# Editing a nanobody against a Staphylococcus restriction subunit

The target was restriction endonuclease subunit S from Staphylococcus, possibly a single domain of it: MEFKKYLLSEISDYKTGRLNSNAAIENGKYKFFTCAPNPLTINSYSYDDDVILLAGNNANGIFHINRFNGKFDAYQRTYIIKPKFDVIDIDYLYYYLKFKLNFLRSQSIEVG

The starting nanobody, numbered sequentially along its chain, was: EVQLVESGGGLVQAGGSLRLSCVASGITISDNIMAWYRQPPGNERDWVATIVLDRTKYADSVKGRFTVSRDNAKNTLYLQMNSLEPEDTATYYCWDALIQIWGQGTLVTVSS

Folding the sequences together gives this model.
Amino acid sequence: MEFKKYLLSEISDYKTGRLNSNAAIENGKYKFFTCAPNPLTINSYSYDDDVILLAGNNANGIFHINRFNGKFDAYQRTYIIKPKFDVIDIDYLYYYLKFKLNFLRSQSIEVG
Amino acid sequence: EVQLVESGGGLVQAGGSLRLSCVASGITISDNIMAWYRQPPGNERDWVATIVLDRTKYADSVKGRFTVSRDNAKNTLYLQMNSLEPEDTATYYCWDALIQIWGQGTLVTVSS
Repeated sequence: MEFKKYLLSEISDYKTGRLNSNAAIENGKYKFFTCAPNPLTINSYSYDDDVILLAGNNANGIFHINRFNGKFDAYQRTYIIKPKFDVIDIDYLYYYLKFKLNFLRSQSIEVG
Repeated sequence: EVQLVESGGGLVQAGGSLRLSCVASGITISDNIMAWYRQPPGNERDWVATIVLDRTKYADSVKGRFTVSRDNAKNTLYLQMNSLEPEDTATYYCWDALIQIWGQGTLVTVSS
């Protein structure tokens, strides 16, 4: 997702998770953010932070964005995102990214 | 090329009102994350307000007195300043977060 990466680098700091999706544990203690529409669960965490999570595979044109503050882990293709500038409120950045993703999703479906 | 040009500054008595304009050229600002900053004489630039799409956020020192708005037809960002105080004396700048450019600034002097 070239357009999304370009916008992200200008207004946000980001990194990815490190786990395979098969690390999920049924009824686990912590959230595990993957490409699934809702987070799975897991019994350990690598992060304890106030973040935006963007589950990223543009192959199907389907993206999931979540707002979360707490202990979690993430799939290796999930972006963990924070604002680059403290004058940009993280909830406003989340609202902004949801707006831009809906636009990109619409274009991707139409172009095929 | 791409420019932001602030205007509308001047001398005003305490308790007065002033509206600043930031006209953009070379870019369309309708969706951009933008902010107002001010630099009091001999001091660093201080954040005043941020606009993200239709949402606005203000520094505590100006909340309730200042309002940011955007006119897409004129490609212009505004700062309405009411109930001005001598401490509001500064050069005011607009900033575009996506392209990270500043205007040249417009001086506001508030006399007691």

All structures here were computed rather than measured, so every effect on binding is a prediction.

1. R55M replaced a CDR2 arginine that lay against the target's Tyr92 and Tyr95. Predicted affinity rose, and the mutant became the baseline for further edits. Methionine kept both contacts, suggesting that these rings suit a long, flexible side chain and have no need for a positive charge.

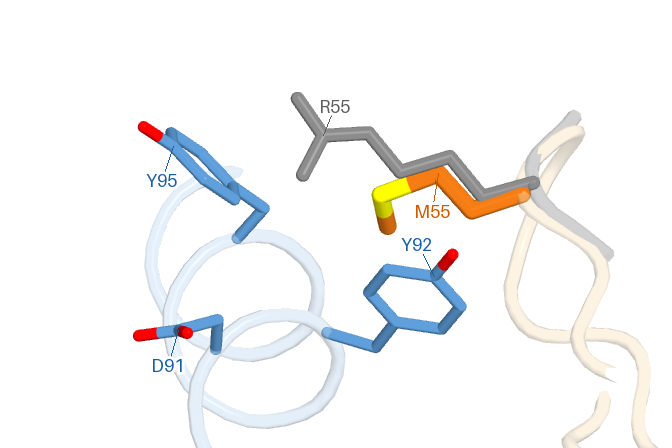
R55M, with the old side chain in gray, the new one in orange and target residues Asp91, Tyr92 and Tyr95 in blue. The close-ups each come from a single predicted structure, whose polar contacts are dashed; the text follows the consensus of the predictions, so the two can differ.

2. L53Y changed the CDR2 leucine that touched the target's Tyr96 and Phe99. The mutant scored far below the baseline and was dropped. It had no reliable bound model, but a rigid phenol ring may fit poorly in the space that leucine filled.

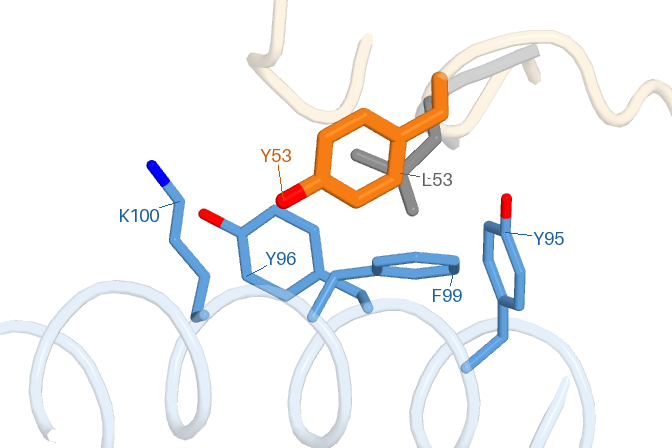
L53Y beside target residues Tyr95, Tyr96, Phe99 and Lys100.

3. L53F put phenylalanine in place of the same leucine, next to the target's Tyr96 and Phe99. Predicted affinity fell sharply, and leucine stayed. The nanobody's placement was again uncertain. Since phenylalanine lacks tyrosine's hydroxyl, the shared problem was probably the size or flat shape of the ring.

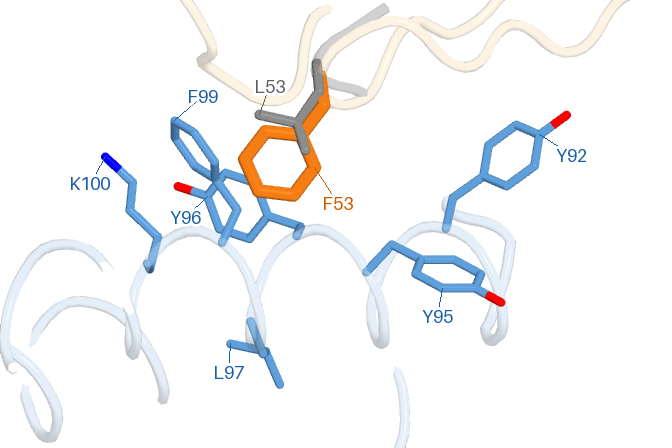
L53F laid onto the baseline's pose, with target residues including Tyr95, Tyr96 and Phe99.

4. I33V shortened a CDR1 isoleucine nestled against the target's Ile88 and Tyr96. This was a much poorer predicted binder and was set aside. No dependable contacts could be read from it, though losing even one carbon may leave a gap in a snug hydrophobic patch.

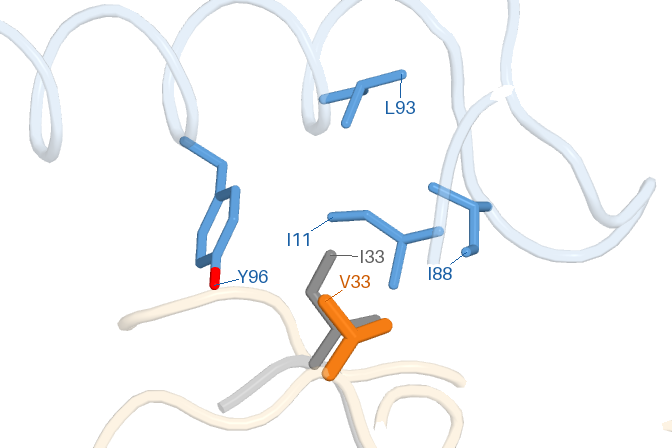
I33V among target residues Ile11, Ile88, Leu93 and Tyr96.

5. L53S swapped the leucine facing the target's Tyr96 and Phe99 for a small, polar serine. Predicted affinity decreased steeply, leaving the baseline unchanged. The model gave no clear binding arrangement. Taken with the aromatic edits, this suggested that the site needs a hydrophobic group of about leucine's size and shape.

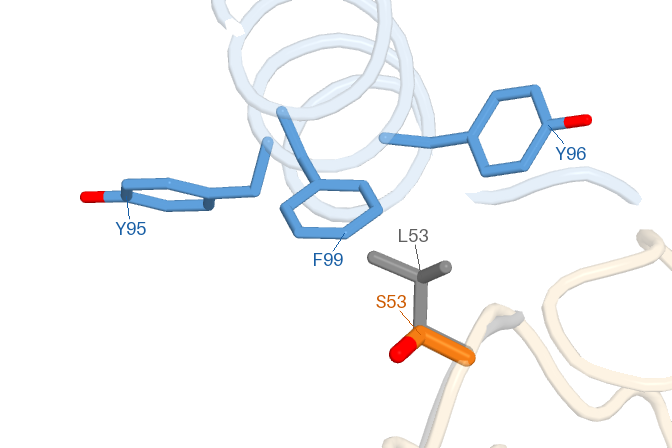
L53S with target residues Tyr95, Tyr96 and Phe99.

6. L98K introduced a positive charge in CDR3, where leucine touched the target's Leu7. The edit was predicted to be highly damaging and was not kept. Lysine's contacts could not be assigned with confidence, but holding a charge against a hydrophobic surface was a plausible cost.

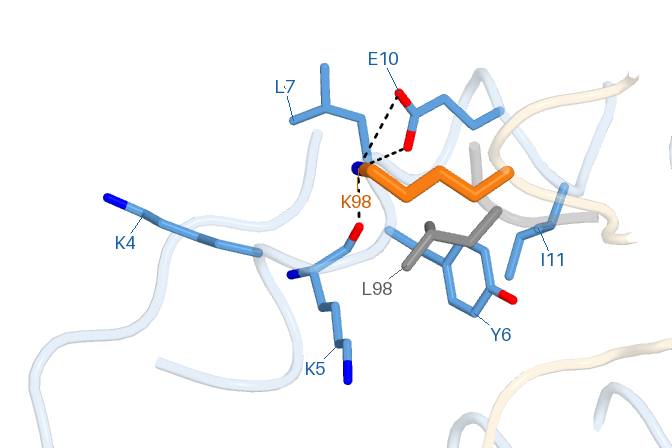
L98K near target residues including Lys4, Lys5, Leu7, Glu10 and Ile11.

7. Q100L replaced a CDR3 glutamine that hydrogen-bonded to the backbone of the target's Glu10. The mutant scored far below the baseline, so glutamine remained. No trustworthy complex emerged. Leucine's side chain cannot form hydrogen bonds, and the edit may have removed a polar anchor for the loop.

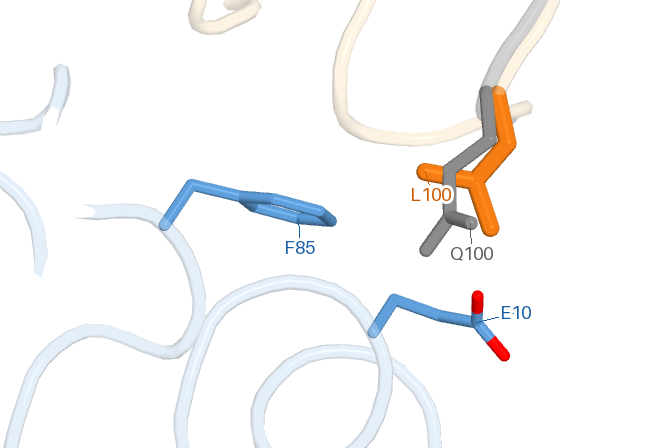
Q100L laid onto the baseline's pose, beside target residues Glu10 and Phe85.

8. W95E exchanged the CDR3 tryptophan resting on the target's Phe85 for glutamate. Predicted affinity fell a long way, and the edit was discarded. The binding geometry was unresolved, but a smaller, charged side chain probably could not replace the broad contact between aromatic rings.

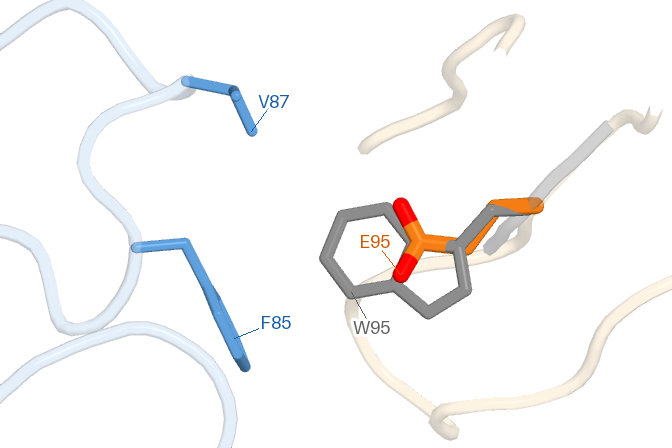
W95E laid onto the baseline's pose, with target residues Phe85 and Val87.

9. D31W changed a CDR1 aspartate that touched the target's Phe99 and formed a salt bridge with its Lys100. The result was a far poorer predicted binder, and aspartate was retained. The mutant could not be placed reliably. The missing charge pair, the added bulk or both could have been responsible.

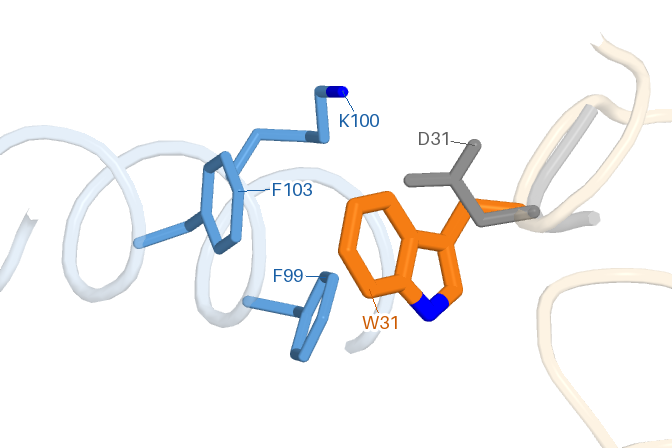
D31W next to target residues Phe99, Lys100 and Phe103.

10. T56L altered a CDR2 threonine whose backbone hydrogen-bonded to the target's Tyr92. The edit was predicted to be tolerated, scoring about level with the baseline, and was not carried forward. Leucine kept the same bond, probably because a main-chain contact depends little on the side chain attached.

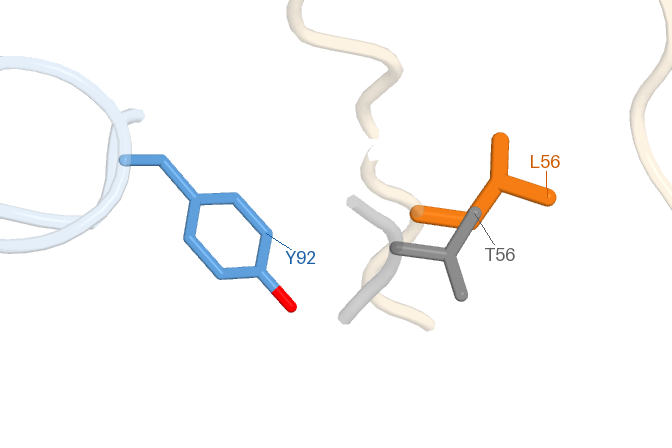
T56L beside the target's Tyr92.

11. V52T replaced a methyl group with a hydroxyl on the CDR2 valine that sat against the target's Tyr92 and Tyr96. Predicted affinity decreased greatly, and valine stayed. There was no convincing bound structure to inspect. Because the two residues have nearly the same shape, polarity in a hydrophobic contact was the likely cause.

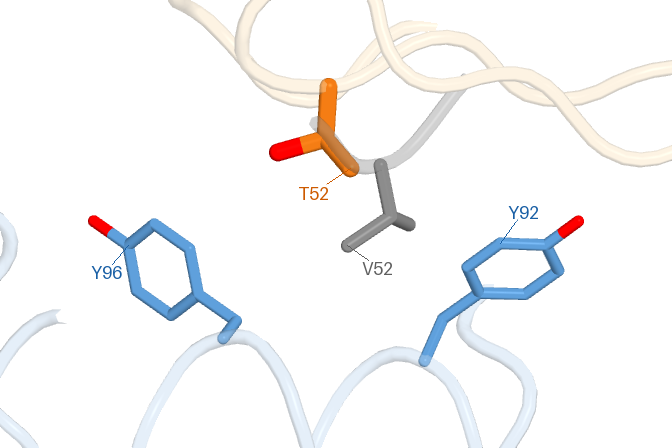
V52T with target residues Tyr92 and Tyr96.

12. T56V put valine in place of the threonine whose backbone bonded to the target's Tyr92. The mutant scored above the baseline and replaced it, now carrying R55M/T56V. Valine only grazed that tyrosine, so the contacts did not explain the gain. Unlike leucine, it keeps threonine's branching near the backbone, which together with the loss of the hydroxyl may have suited the local fold.

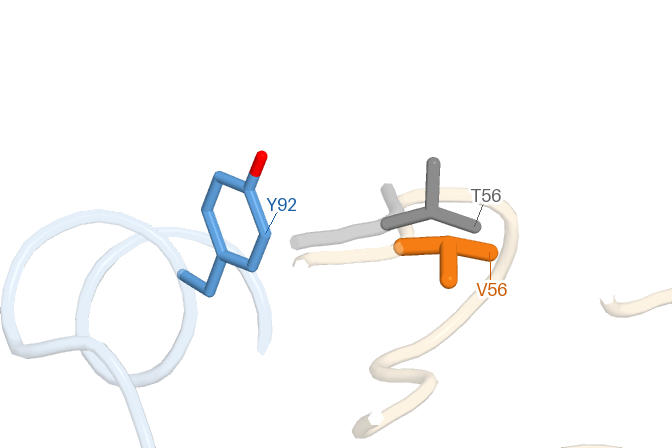
T56V beside the target's Tyr92.

13. M55G removed the CDR2 side chain that lay along the target's Tyr92 and Tyr95. This was predicted to be severely damaging, and methionine was kept. The mutant's position on the target was uncertain. Glycine presumably left the rings uncovered and may also have loosened the loop.

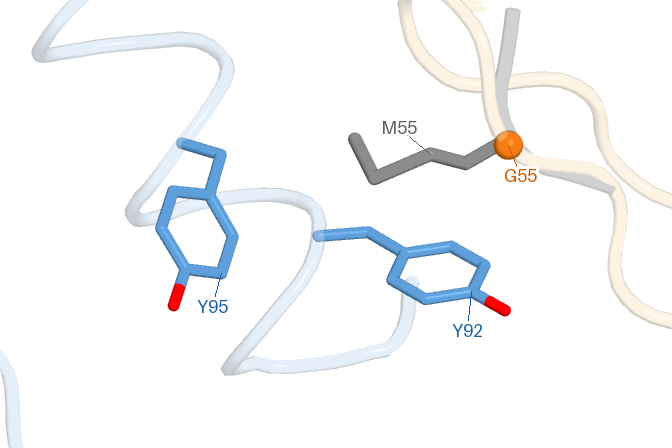
M55G laid onto the baseline's pose, with target residues Tyr92 and Tyr95.

14. T50I changed a CDR2 threonine that both touched the target's Val87 and hydrogen-bonded to its backbone. Predicted affinity fell steeply, and the baseline stood. The nanobody was modeled in a different pose, with isoleucine against the target's Phe85. Threonine's hydroxyl may therefore have helped hold the original alignment.

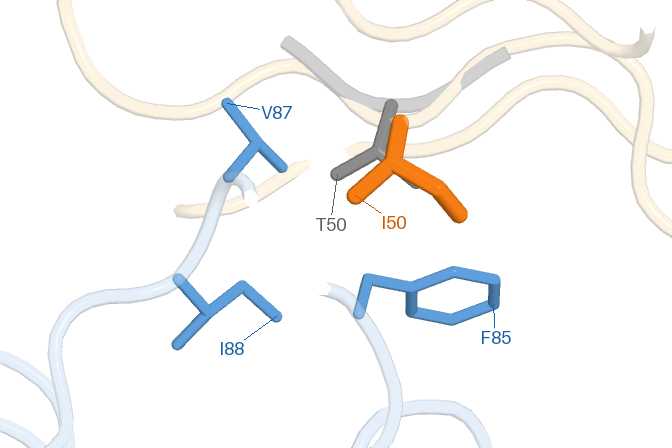
T50I with the baseline laid onto the mutant's pose, near target residues Phe85, Val87 and Ile88.

15. M55F placed an aromatic ring where methionine contacted the target's Tyr92 and Tyr95. The mutant was a poorer predicted binder and was left behind. Phenylalanine reached only Tyr92, and elsewhere the nanobody's Leu98 lost contact with the target's Leu7. A flexible chain, whether methionine or arginine, seemed better able to span both tyrosines.

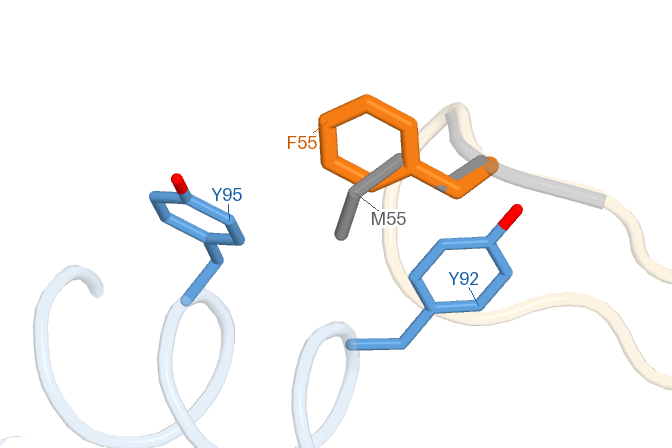
M55F with target residues Tyr92 and Tyr95.

16. L53P substituted proline for the CDR2 leucine that met the target's Tyr96 and Phe99. It scored far below the baseline and was not adopted. No binding mode could be trusted. Proline has less reach and restricts the backbone, so it probably failed to reproduce leucine's fit, like the other replacements here.

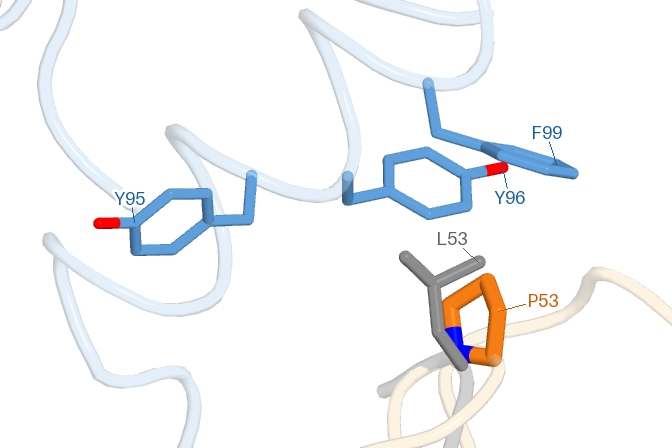
L53P near target residues Tyr95, Tyr96 and Phe99.

17. L98Q put a neutral amide in place of the CDR3 leucine, which in this baseline touched the target's Leu7 and Ile11. Predicted affinity increased, and the edit joined the baseline. Glutamine gave up Leu7, stayed against Ile11 and hydrogen-bonded to the target's Tyr96. The backbone of the nanobody's Asp31 also gained a bond to Tyr96, while its Gln100 lost one to the side chain of the target's Glu10. The gain may have come from adding polar partners for Tyr96 without the charge that lysine brought.

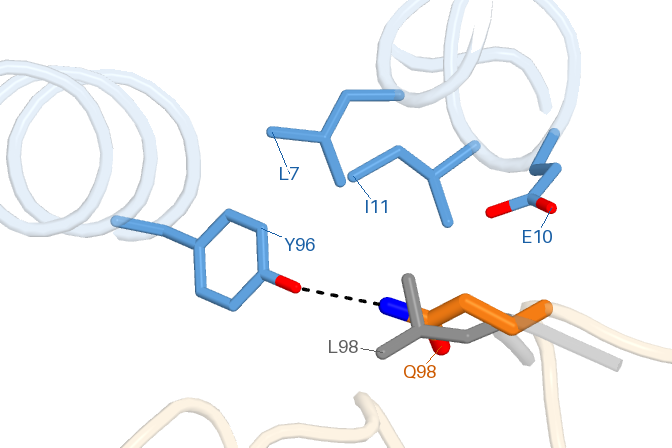
L98Q among target residues Leu7, Glu10, Ile11 and Tyr96.

The best design overall carried R55M/T56V/L98Q. It was a far better predicted binder than the starting nanobody, with an interface modeled at moderate confidence.

Its sequence was: EVQLVESGGGLVQAGGSLRLSCVASGITISDNIMAWYRQPPGNERDWVATIVLDMVKYADSVKGRFTVSRDNAKNTLYLQMNSLEPEDTATYYCWDAQIQIWGQGTLVTVSS

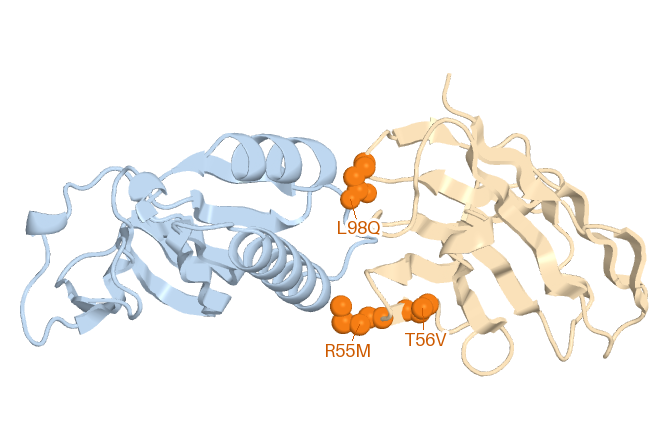
The final complex, with the target in pale blue, the nanobody in pale orange and the side chains of R55M/T56V/L98Q as orange spheres.

For this target, the predictions favored closely fitted hydrophobic side chains against its helical residues Tyr92, Tyr95, Tyr96 and Phe99. On the nanobody, that meant branched Ile33, Val52 and Leu53, with a flexible Met55. Valine was preferred at nanobody position 56 despite making little contact, and the aromatic Trp95 covered the target's Phe85.

Around that core, the predictions favored polar residues with specific partners. The nanobody's Asp31 paired with the target's Lys100, its Thr50 and Gln100 bonded to the target's backbone, and its uncharged Gln98 reached the target's Tyr96. The nanobody's Trp47 also touched the target's Val87, and its Lys57 formed a salt bridge with the target's Asp89, though neither was tested by an edit.

The models argued against shrinking the nanobody's hydrophobic contacts at positions 33, 53 and 55, adding polarity at 52, or installing rings at 53 and 55. They also disfavored glutamate at 95, lysine at 98, and trading the polar anchors at 31, 50 and 100 for hydrophobic side chains.